Shaping a minibinder for a clan AA aspartic protease

The target is a clan AA aspartic protease from the Terrabacteria group, or possibly one domain of it. Its modelled binding site is a patch of strands and a neighbouring loop, met chiefly by the first helix of a 63-residue minibinder.

Target sequence: MGPLRGRFRRGGASAGAASRRGRRLPAQGRTSGATPLRGPALAENRVIEGVVNASYEAVIPLSLRGPAGQAQQVEAVVDTGFTGFLTLPPSLIARLGLVFEGTSEATLADGSRVSFDAYQAAVLWEGQSRVVLVDEADTTPLIGMRLLDKHNLNIDVETGGRVLITAKA

Starting binder: QSDRYEYVAAKVRQLLERRGIHDLSDADLDAIVREIDAGFAPGQAPPPADMKRMFREGLAARR

The two are predicted to dock like this:
Amino acid sequence: MGPLRGRFRRGGASAGAASRRGRRLPAQGRTSGATPLRGPALAENRVIEGVVNASYEAVIPLSLRGPAGQAQQVEAVVDTGFTGFLTLPPSLIARLGLVFEGTSEATLADGSRVSFDAYQAAVLWEGQSRVVLVDEADTTPLIGMRLLDKHNLNIDVETGGRVLITAKA
Amino acid sequence: QSDRYEYVAAKVRQLLERRGIHDLSDADLDAIVREIDAGFAPGQAPPPADMKRMFREGLAARR
């Protein structure tokens, strides 16, 4: 039924995806472009960047792909109270041609456990497309704690503040 | 590359990760992805079961 029911802890297996560094990457969620000109050449492909908007949401631009080659760029809000990977509204699920995968369960910020119709999409993540579980929710796209597994989340909490997601390792 | 290459590549990487396989070359990964992609018409969504089967066959041919 639901493809994933496990806790957020999955030992060791994720390490391999991060072993190759630094290729020319697609957009890495660039911020304003005012970044200092001197940084380590290879560390930049591990950083996902976003911004805090006027509503105090930590927003990350995501590039999404569906199974027949559909493509969408969306803005997703980081929600540490959501324990899944990613939510998408029905219209984006349809536009991406995502295939129903069963049901999943996650905890929302108010503590409730909710069952979702679940799908899979490819997300450009750290310069590489990654298949993740997608829960259908009639809200703005949300990035949950499972998508952030093995990452540090840093937020300068102020309008226009920087959001940084970096891999732990 | 086809319009769905990136999706299929991401799926192949997911399947490799689930099996704990980290030593597949980029060339072998690309070959498996292209073999799966070639099995379906342009704009067709590859069925998940077919992708898993074709992945296993492609991996076995390279082990």

All structures and the effects of all replacements are computed, not measured. Each mutant is made from, and compared with, the best design so far, called the template.

Q: Binder Q14, in the first helix, rests against target V131. Does Q14Y improve predicted binding?

A: Yes, greatly, and this mutant becomes the template. Y14 keeps the V131 contact and hydrogen-bonds to target Q120. The pose shifts, with binder K11 gaining a salt bridge to target E101 and binder A45 reaching target A68. Tyrosine probably suits this mixed surface by offering both a nonpolar ring and a hydroxyl.

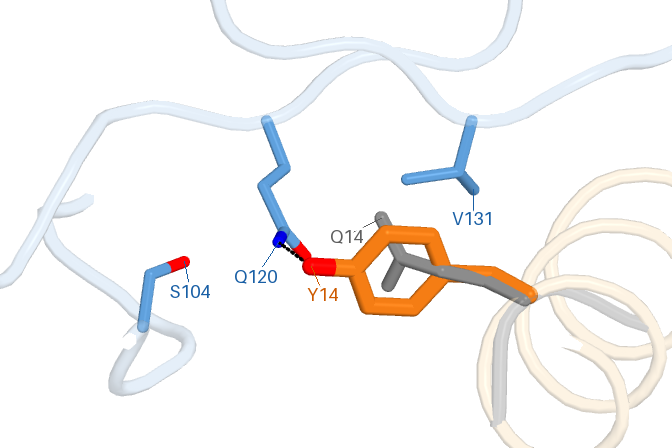
Q14Y near target S104, Q120 and V131, with the old binder laid onto the new pose (old side chain gray, new orange, target blue). Dashes in these pictures mark polar contacts in a single prediction; a bond that most other predictions lack is treated as absent in the text.

Q: Binder loop residues Q44 and P46 both graze target P67, and Q44 also brushes A68. Is the Q44E, P46V mutant expected to bind more tightly?

A: No, less tightly. V46 makes a backbone hydrogen bond with P67, but the binder shifts, separating its Y7 from target A121 and breaking the E101 salt bridge. Either replacement could be responsible.

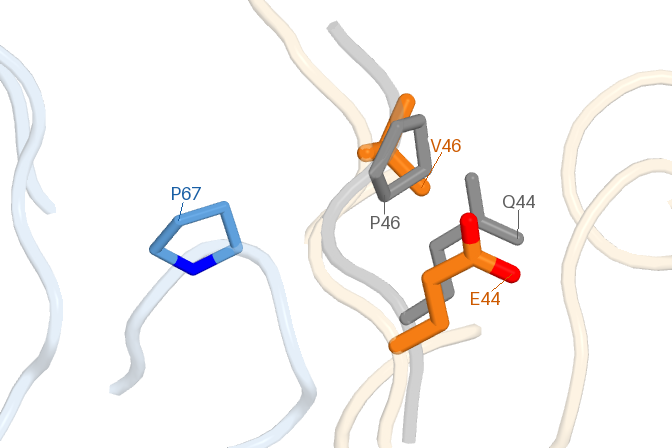
Q44E and P46V beside target P67.

Q: Binder A10, in the first helix, sits against target S129 and R130. Is A10N beneficial for predicted engagement?

A: No, it is highly detrimental, and the binder cannot be placed reliably. The larger, polar asparagine may not fit where helix meets strand.

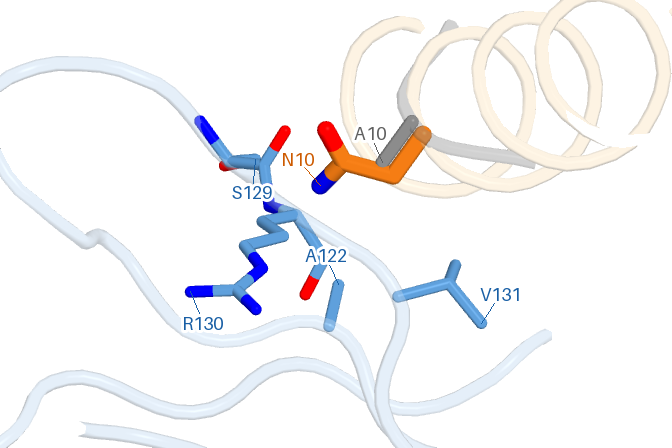
A10N on the earlier pose, near target S129, R130 and V131.

Q: Binder K11, in the first helix, pairs with target E101, hydrogen-bonds to Q120 and touches V131. Does predicted binding drop with K11Y?

A: Yes, steeply, leaving the pose uncertain. This template may depend on the salt bridge, which tyrosine cannot form.

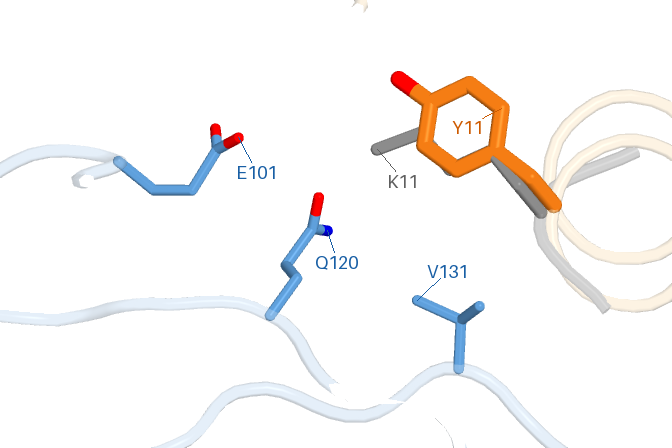
K11Y near target E101, Q120 and V131.

Q: Binder P46 only skims target P67. Does P46V alone improve predicted binding?

A: No, it declines sharply, and no dependable pose emerges. Proline restricts the backbone, so it may matter more for loop shape than for direct contact.

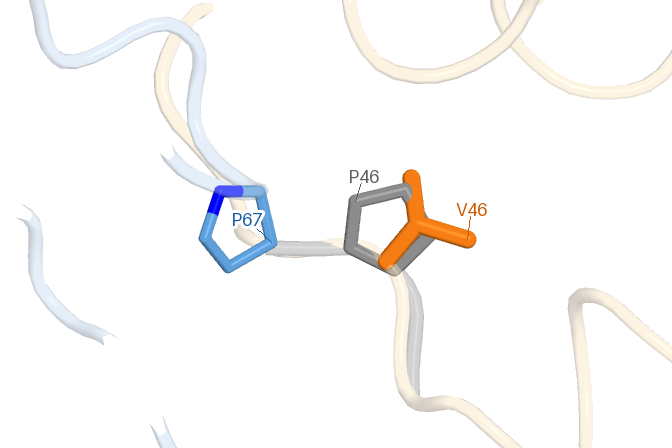
P46V on the earlier pose, beside target P67.

Q: Binder A49, in the third helix, has no lasting target contact. Does pairing A49D with P46V, at the edge of target P67, give tighter modelled binding?

A: No, much weaker. The backbone bond between V46 and P67 appears, but the pose moves and the E101 salt bridge is lost. Removing proline could be explanation enough.

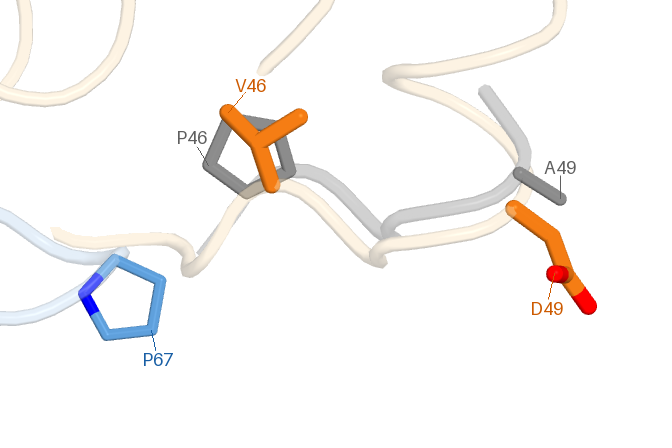
P46V and A49D, with target P67.

Q: In the binder's third helix, P48 touches target E101, while M51 has no consistent target partner. Do P48A and M51R together benefit predicted engagement?

A: No, they harm it severely, and the binder's placement becomes unclear. Losing proline or adding charge might disturb this helix, but the effects cannot be separated.

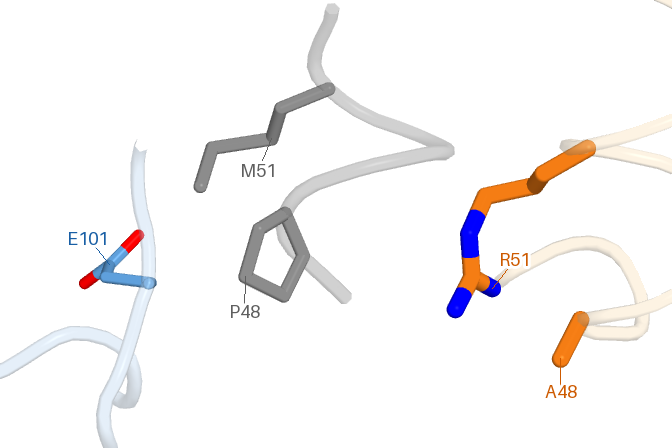
P48A and M51R on the earlier pose, with target E101.

Q: Consider K11W, which replaces the binder lysine contacting target E101, Q120 and V131. Does predicted binding drop?

A: Yes, heavily, with no trustworthy pose. Like tyrosine, tryptophan lacks the positive charge that this template seems to use.

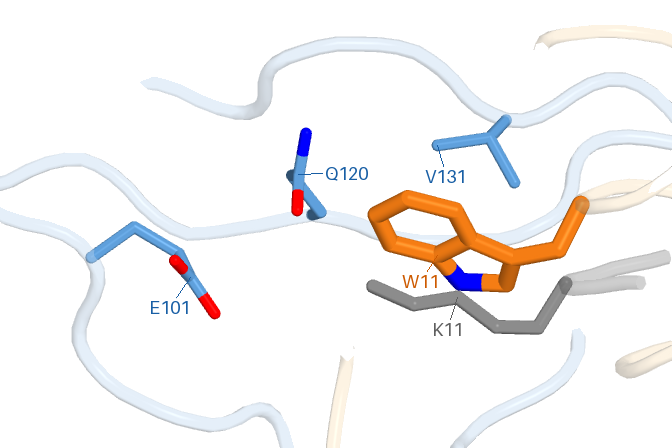
K11W near target E101, Q120 and V131.

Q: Binder D3, early in the first helix, lies against target R65, and binder Q44 brushes target P67 and A68. Do D3F and Q44E improve predicted binding?

A: Yes, and both enter the template. F3 spreads across target R65, G69 and A71, while E44 stays peripheral. Binder K11 and P48 both lose contact with target E101. The ring's broader packing plausibly outweighs that loss, although neither replacement is tested alone.

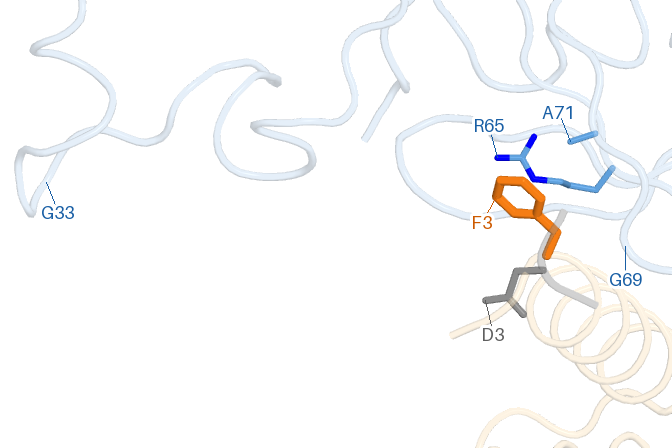
D3F near target R65, G69 and A71.

Q: Binder P46 still makes only glancing contact with target P67. Is P46V expected to tighten binding on this template?

A: No, it is expected to weaken it greatly, and the pose is unresolved. This again suggests a structural role for proline.

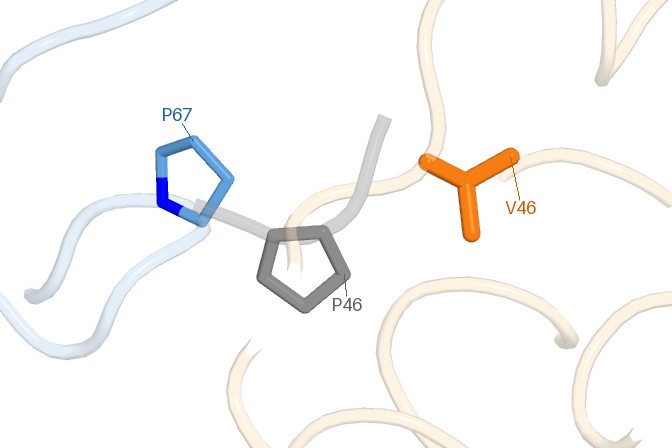
P46V beside target P67.

Q: Binder R13, in the first helix, leans on target Q128 and hydrogen-bonds to the S129 backbone. Binder loop residue A45 meets target P67 and A68. Are R13L and A45M beneficial for predicted engagement?

A: No, they are very detrimental, giving no reliable arrangement. Leucine's side chain cannot hydrogen-bond and methionine may crowd the target loop, so either could be the cause.

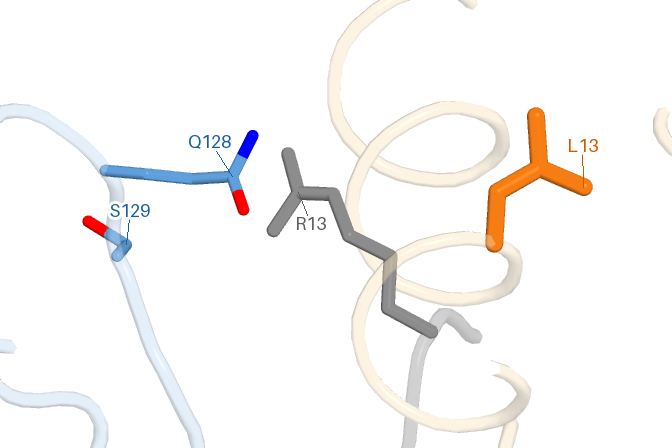
R13L on the earlier pose, near target Q128 and S129.

Q: Along the binder's first helix, R4 touches target A68, and R13 holds target Q128 and S129. Does predicted binding drop with R4F and R13Q?

A: Yes, markedly, and the pose is in doubt. Glutamine may lack arginine's reach to the target backbone, but R4F could also contribute.

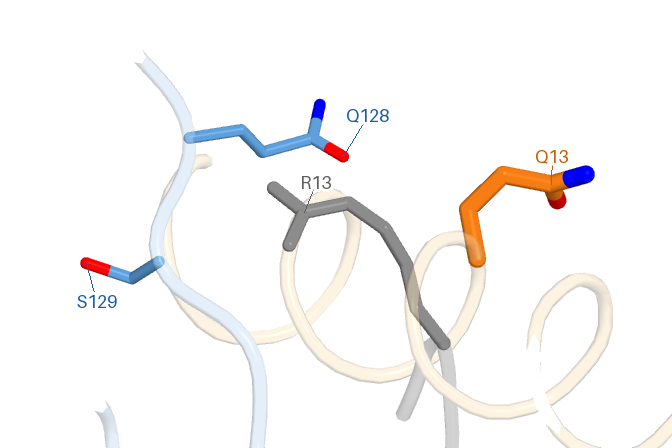
R13Q on the earlier pose, near target Q128 and S129.

Q: Binder K11 now hydrogen-bonds to target Q120. Does K11Y improve predicted binding over the current template?

A: Yes, and it is carried forward. Y11 lies against target V131, while binder R4 gains contact with target G69 and binder Y7 with target R65. With the E101 salt bridge already gone, trading lysine for a ring probably costs less than before. The same replacement can thus have opposite effects on different templates.

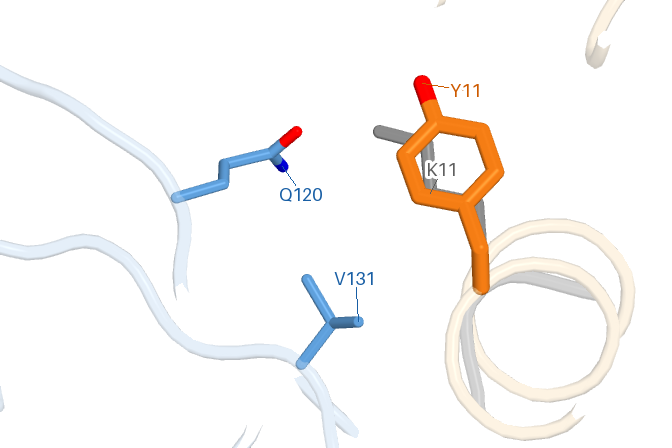
K11Y near target Q120 and V131, with the old binder laid onto the new pose.

Q: Binder E17, in the first helix, makes no persistent target contact. Is the E17T mutant predicted to bind more tightly?

A: No, far less tightly, and without a settled pose. The contacts do not explain this, though threonine's branched side chain may destabilize the helix.

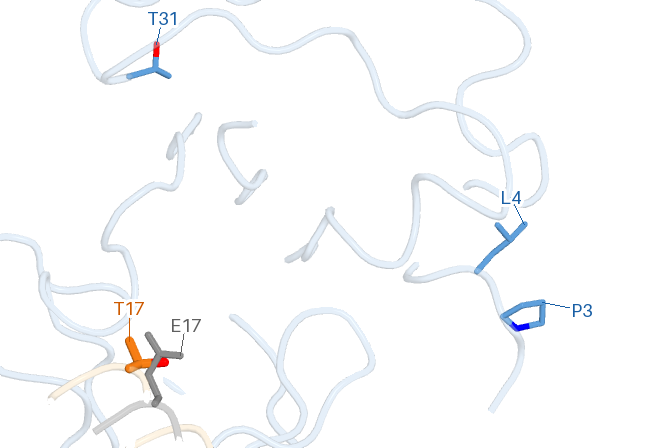
E17T, with target P3, L4 and T31.

Q: Binder Y7, in the first helix, nestles among target R65, G66, P67, A121 and A122. Does Y7F benefit predicted engagement?

A: No, it is strongly detrimental, and placement becomes unreliable. Only the hydroxyl is removed, so it appears important, although no modelled hydrogen bond explains why.

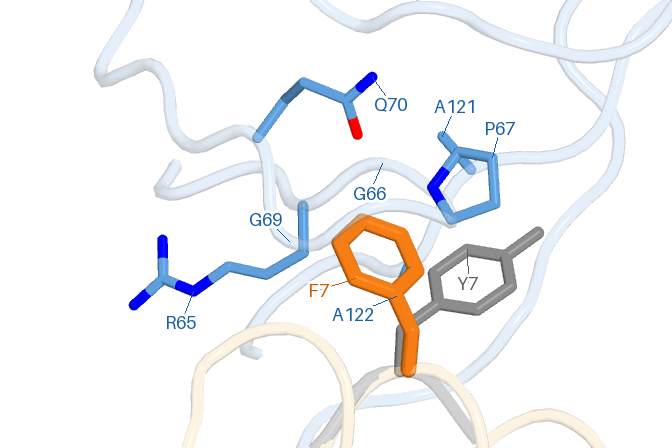
Y7F on the earlier pose, among target R65, G66, P67, A121 and A122.

Q: Binder A45 sits against P67 and A68 of the target loop. Does predicted binding drop with A45V?

A: Yes, by a wide margin. V45 keeps both contacts, but the binder shifts. Its F3 leaves target A71 and gains P67 and A68, its Y7 reaches target V131, and its R4 loses target A68 and G69. Valine's extra bulk probably pushes the binder into a poorer fit.

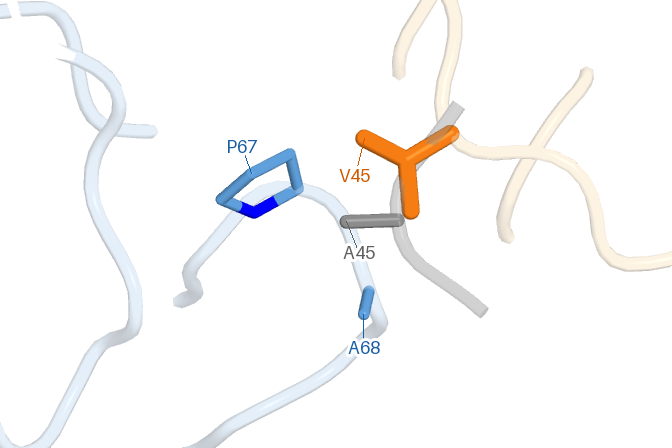
A45V beside target P67 and A68.

The best design carries D3F, K11Y, Q14Y and Q44E. Its interface is modelled with confidence, and it is predicted to bind far better than the start.

Final binder: QSFRYEYVAAYVRYLLERRGIHDLSDADLDAIVREIDAGFAPGEAPPPADMKRMFREGLAARR

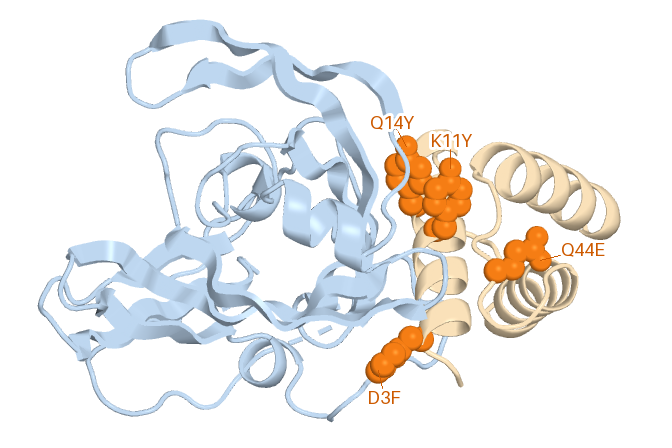
The final complex, with the target pale blue, the binder pale orange and side chains that differ from the start as orange spheres.

The predictions favor a binder helix with an aromatic face: Y14 against target Q120 and V131, Y7 between the target's loop and strands, and probably F3 over target R65, G69 and A71. Tyrosine at binder position 11 is favored only on the template where lysine no longer pairs with target E101. Polar contacts flank this face, with binder E6 pairing with target R65 and binder R13 reaching the target's S129 backbone. Farther away, binder D26 bonds to the backbone of target T35, and binder P48 touches target V99.

The predictions also favor keeping alanine at binder positions 10 and 45, and proline at 46. They argue against removing the Y7 hydroxyl, placing threonine at 17 and, less certainly because the evidence comes from double mutants, replacing R13.